User: What is the target, and where is the site? Here are the sequences.

Target: MMVLGHGVDLVDVESIRRWIEDPRDPLVSRCFNAEEITEIGEGSDRVERLAGRFAAKEAVLKALGTGYGAGISFKDVVVRRNAGCPPEVVLRGGAASAAAAMGVIDWKLSISHAGGMSIASAIALGVPPQSAHPAEGPR

Starting nanobody: QVQLVESGGGLVQPGGSLRLSCAASRSISRIFWTGWYRQAPGKERESVASHVMSGDTYYADSVKGRFTISRDNAKNTVYLQMNSLKPEDTAVYYCTTIGSELLLRSWGQGTQVTVSS

Model: The target is holo-[acyl-carrier-protein] synthase from Nitrobacteraceae. The site combines helical residues, including Trp19, Leu27, Arg30, Phe54 and Glu58, with a strand edge at Val11 and loops around Asp25 and Tyr68. Numbering runs sequentially along each chain, without an antibody scheme. All structures and outcomes here are model predictions, untested by experiment. Each variant is compared with the best design so far, called the reference.

User: What does S54L do in the nanobody's CDR2?

Model: It is predicted to be tolerated, with no real gain. Serine rests against the target's Ser73, whereas leucine lies on Tyr68 and forms a main-chain hydrogen bond with Phe74. The exchange appears even, and the starting design remains the reference.

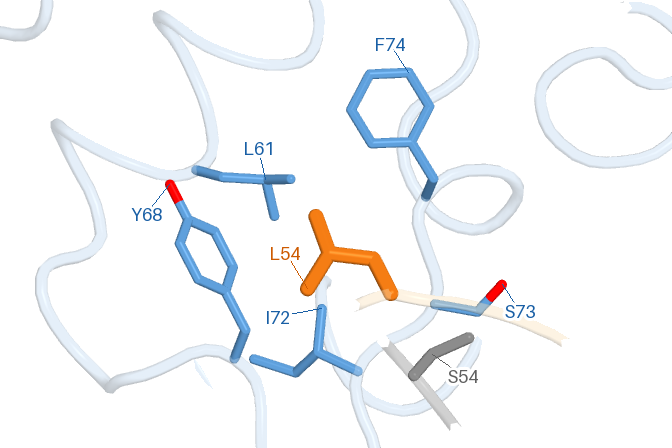
S54L near the target's Tyr68, Ser73 and Phe74, with the old side chain gray, the new one orange and target residues blue. These views use one predicted model apiece and draw its polar contacts as dashes; a bond that most other predictions lack is treated as absent in the text.

User: And D56L, in the same loop?

Model: This is a poorer predicted binder. Asp56 has a backbone hydrogen bond with the target's Arg30, and the leucine variant cannot be placed reliably. An acidic side chain probably suits that positive neighbor better, so aspartate stays.

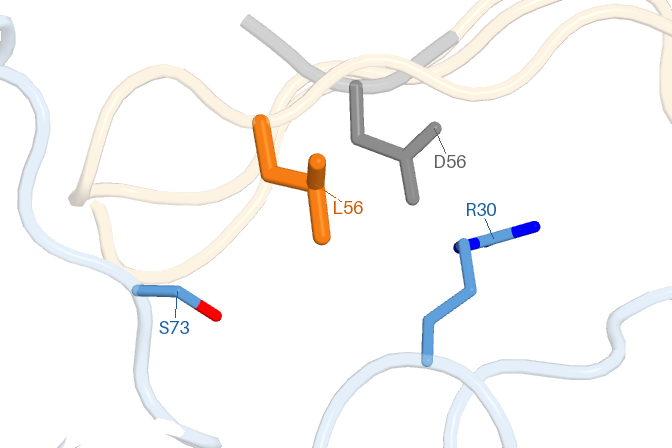
D56L beside the target's Arg30 and Ser73.

User: What about Y58R+L102T+L104E, spanning CDR2 and CDR3?

Model: The predicted effect is positive, making this the new reference. Arg58 lies against the target's Arg30, which tyrosine only grazed. Thr102 gives up leucine's packing on the target's Leu10, and Glu104 finds no consistent partner. The binder's Ser50 gains a backbone hydrogen bond with Arg30, while its Ser54 leaves Ser73. No single mutation can take the credit.

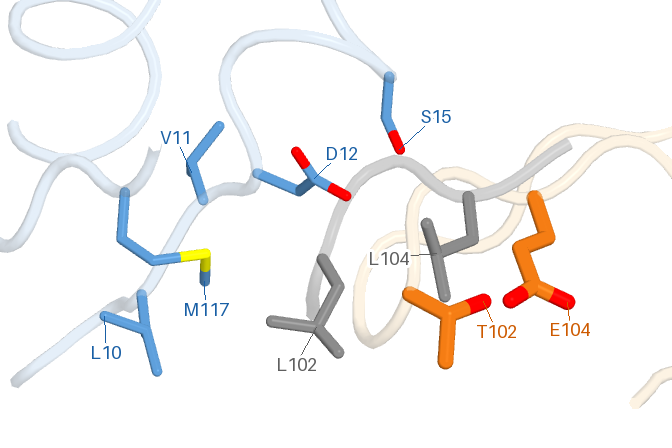
L102T+L104E near the target's Leu10, Val11, Asp12 and Ser15.

User: How does S50R fare in CDR2?

Model: It is predicted to be severely damaging, so serine is kept. Ser50 hydrogen-bonds to both Asp25 and Arg30 of the target, and with arginine no convincing complex emerges. A long, positive side chain probably cannot fit where the small hydroxyl does.

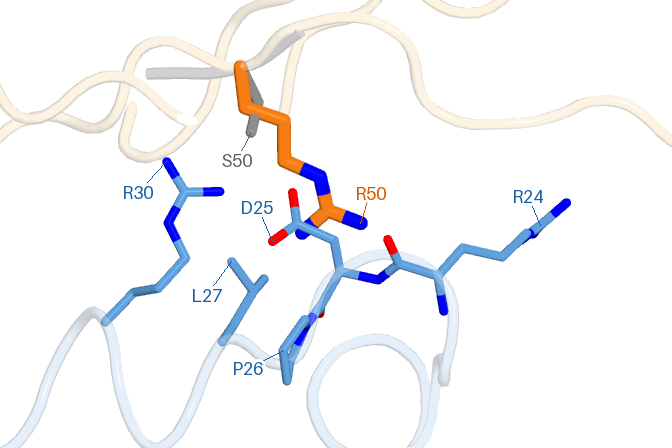
S50R laid onto the earlier design's pose, near the target's Asp25 and Arg30.

User: What happens with S29R in CDR1?

Model: The predicted effect is neutral, and the reference stands. Serine only brushes the target's Tyr68, while arginine makes a main-chain hydrogen bond with it. The binder's own Arg30 also comes close to the target's Lys62, and that pairing of like charges may cancel any benefit.

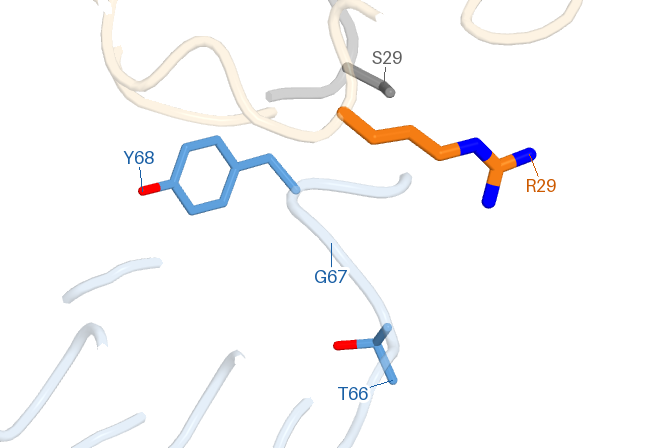
S29R beside the target's Gly67 and Tyr68.

User: And I31F, two residues along?

Model: This variant is a better predicted binder and becomes the reference. Isoleucine and phenylalanine both make only glancing contact with the target's Tyr68, so the contacts do not explain the gain.

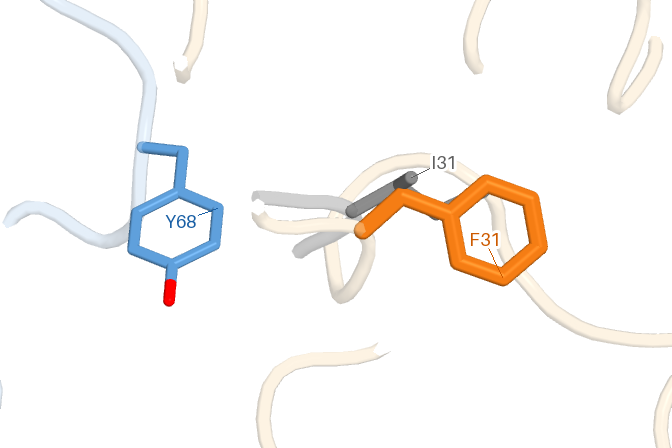
I31F near the target's Tyr68.

User: What does M53R do in CDR2?

Model: The predicted effect is strongly negative, and methionine stays. Met53 nestles against the target's Leu61, Tyr68 and Phe74, while the arginine variant has no dependable pose. With the loop as it stands, arginine may be unable to place its charge favorably among these hydrophobic residues.

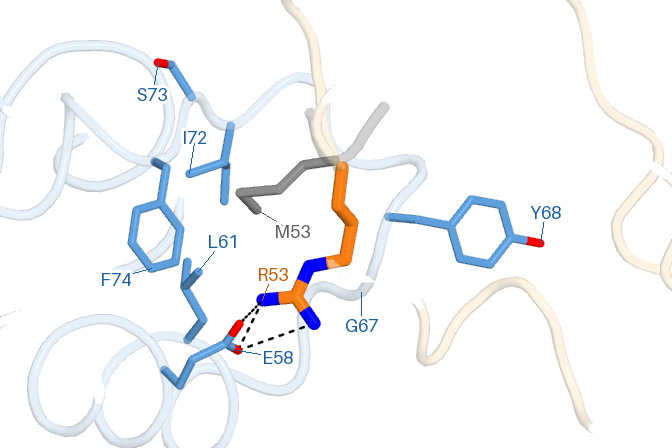
M53R among the target's Glu58, Leu61, Tyr68 and Phe74.

User: How about R105F in CDR3?

Model: It is a much poorer predicted binder, with no trustworthy placement, and is dropped. Arg105 only skims the target's Asp22 in the reference, which hardly explains so large a loss. It does pair with Asp25 in the starting design, so its charge may matter near this acidic loop.

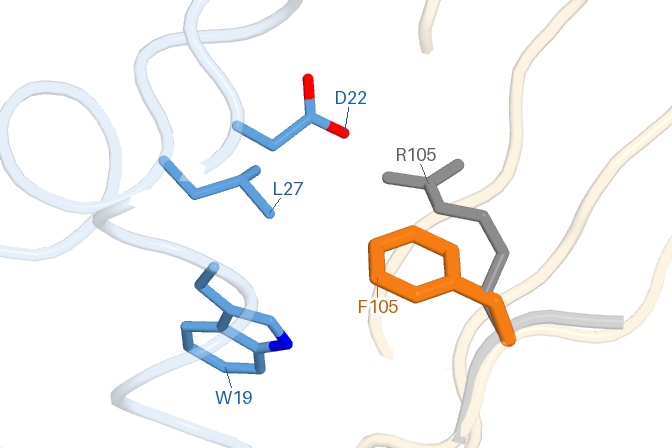
R105F laid onto the earlier design's pose, near the target's Trp19, Asp22 and Leu27.

User: What if R58Y restores the original tyrosine?

Model: That is predicted to be highly damaging. Arg58 packs against the target's Pro26 and Arg30, and the complex becomes uncertain without it. This isolates one of the three earlier mutations and supports keeping arginine in the present background, perhaps for its flexible reach, since its charge does not complement Arg30.

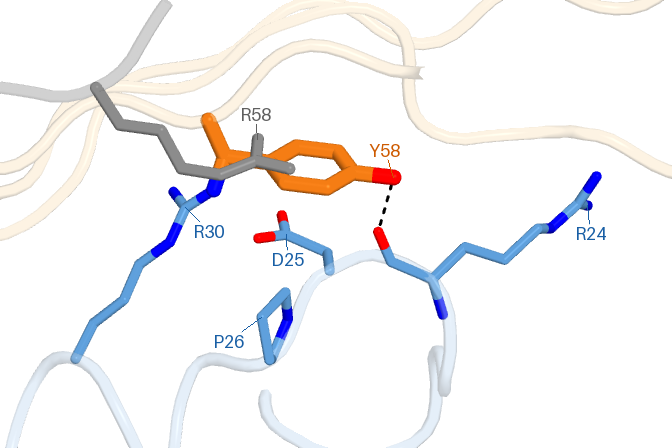
R58Y beside the target's Pro26 and Arg30.

User: Back at position 50, what about S50D?

Model: The predicted effect is negative, so serine remains. Aspartate forms a salt bridge with the target's Arg30 but loses serine's hydrogen bond to Asp25, as does the binder's Trp33. Among other shifts, the binder's Arg105 pairs with Asp25, while its Arg58 sits near the like charge of Arg30. Between an acid and a base, a neutral hydroxyl plausibly serves both better than either charge can.

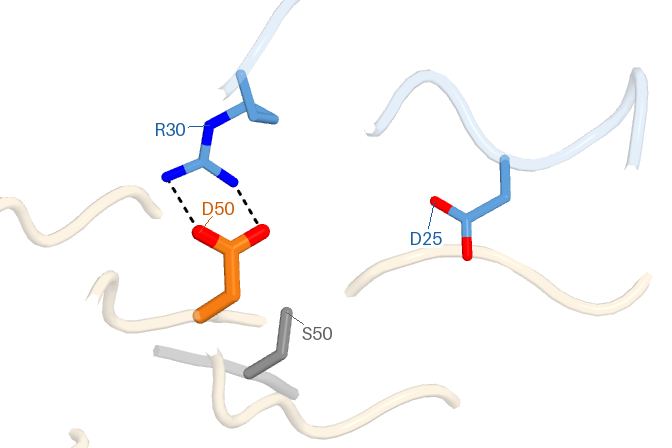
S50D with the target's Asp25 and Arg30.

User: What comes of W33Y in CDR1?

Model: It is predicted to be advantageous and is carried forward as the reference. Like tryptophan, tyrosine hydrogen-bonds to the target's Asp25 and packs against Asp25 and Leu27. The binder's Leu103 gains a backbone hydrogen bond with the target's Trp19, so the smaller ring may let the interface settle more closely.

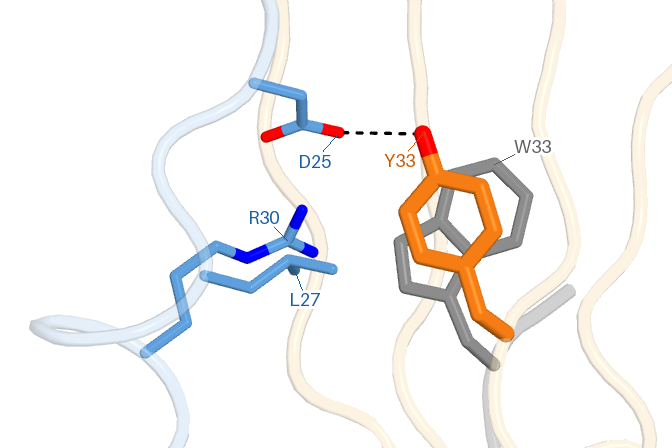
W33Y beside the target's Asp25, Leu27 and Arg30.

User: And V52L+I98L, in CDR2 and CDR3?

Model: The pair gives a far poorer predicted binder and is discarded. Val52 lightly touches the target's Leu27 and Arg30, and Ile98 rests on Trp19. With both leucines, the pose is unresolved. Shape may matter more than hydrophobicity here, though either mutation could be responsible.

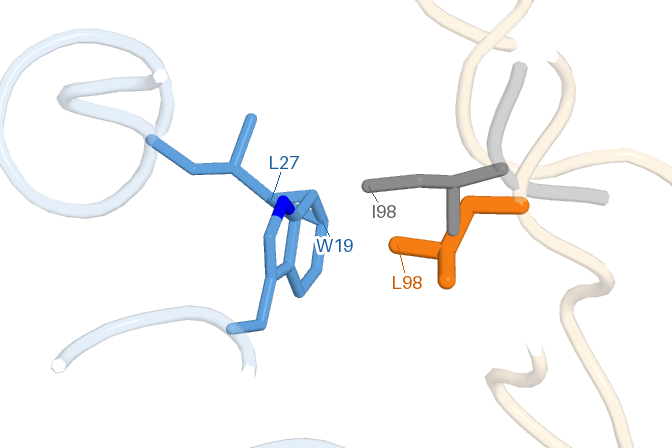
I98L near the target's Trp19 and Leu27.

User: What about H51Y+V52Y in CDR2?

Model: The predicted effect is sharply negative, leaving the reference unchanged. His51 and Val52 both make only slight contact around the target's Arg30, and the variant finds no reliable fit. Two tyrosines may crowd the loop, but their effects cannot be separated.

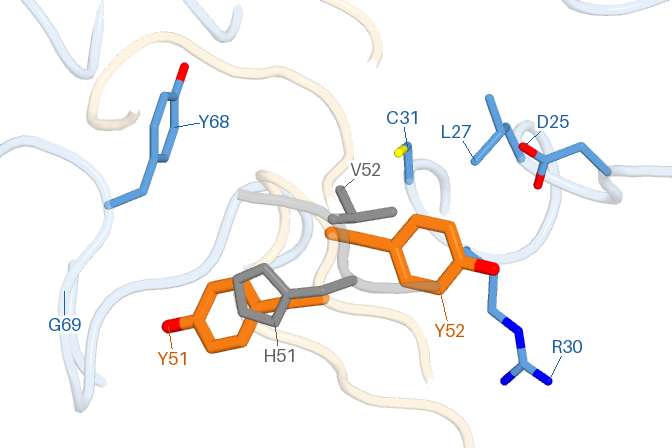
H51Y+V52Y near the target's Leu27, Arg30 and Tyr68.

User: How does H51G+M53R fare?

Model: It is a better predicted binder and takes over as the reference. Gly51, like histidine, only grazes the target's Arg30. Arg53 keeps methionine's packing on Tyr68, also lies against Phe74, and adds a salt bridge with Glu58 and a hydrogen bond to the backbone of Gly67. Since M53R alone is predicted to be damaging, glycine may give the loop the freedom to position arginine. However, Tyr33 is also new since that variant, and H51G is never tried alone.

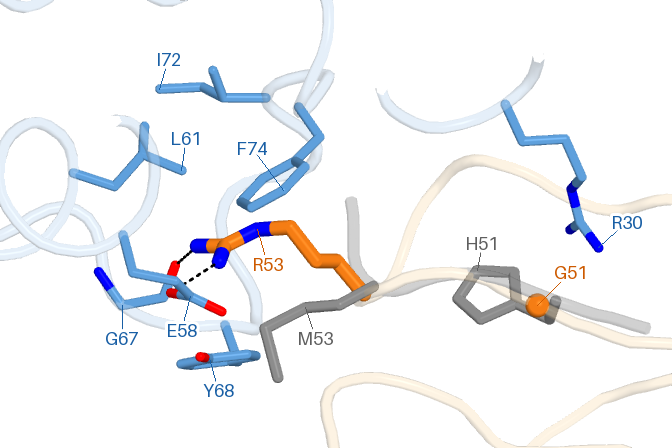
H51G+M53R with the target's Arg30, Glu58, Gly67, Tyr68 and Phe74.

User: And G51F+D56L+E104G, across CDR2 and CDR3?

Model: This is predicted to be very damaging, with no credible pose, and is not kept. In the reference, Asp56 forms a salt bridge with the target's Arg30, and Glu104 now pairs with Arg18 and hydrogen-bonds to Ser15. The variant removes both acids and puts a bulky ring in place of glycine. The blame cannot be apportioned, although D56L is also unfavorable by itself.

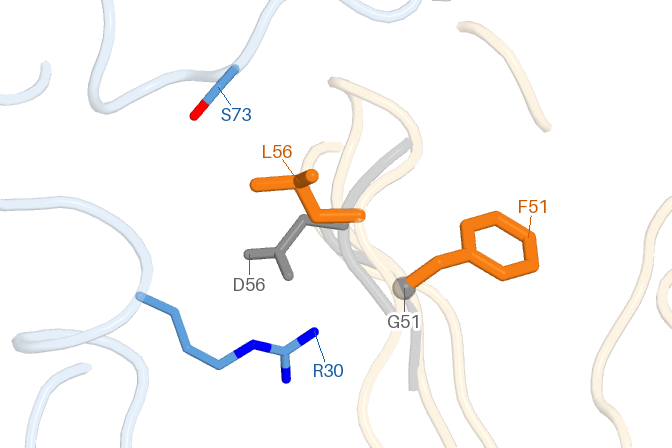
G51F+D56L laid onto the earlier design's pose, near the target's Arg30 and Ser73.

User: Which design is best overall?

Model: The one carrying I31F+W33Y+H51G+M53R+Y58R+L102T+L104E. It is a far better predicted binder than the start, although its modelled interface is only moderately certain.

Its sequence: QVQLVESGGGLVQPGGSLRLSCAASRSISRFFYTGWYRQAPGKERESVASGVRSGDTRYADSVKGRFTISRDNAKNTVYLQMNSLKPEDTAVYYCTTIGSETLERSWGQGTQVTVSS

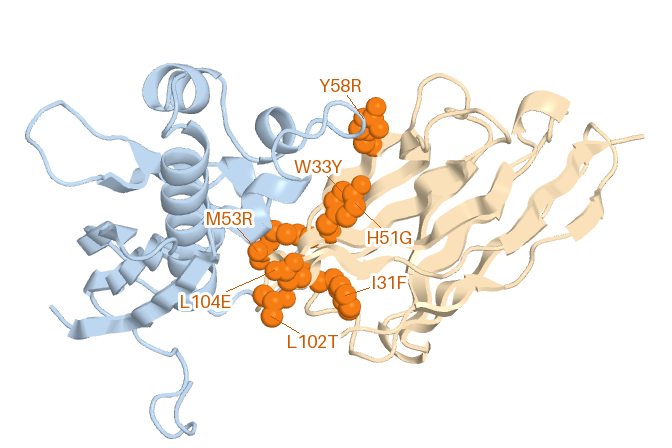
The whole final complex, with the target pale blue, the binder pale orange and side chains that differ from the start as orange spheres.

User: What does this target want from a binder?

Model: The predictions favor hydrophobic cover for the target's Trp19, supplied by the binder's Phe32, Ile98 and Leu103, with polar partners around it. The target's Asp25 and Arg30 are best met by an aromatic hydrogen-bond donor at binder position 33, a small hydroxyl at 50, an acid at 56 and arginine at 58. The binder's Glu104 complements the target's Arg18, and its Arg53 reaches the target's Glu58, though that arginine is favored only in a design with Gly51 and Tyr33. Phe31 and Arg105 are also preferred in the binder, for less clear reasons.

The predictions argue against either charge at binder position 50 and against hydrophobic replacements for Asp56 or Arg105. They also suggest caution with larger residues at 51 and 52 or a reshaped side chain at 98, although that evidence comes only from combined mutations.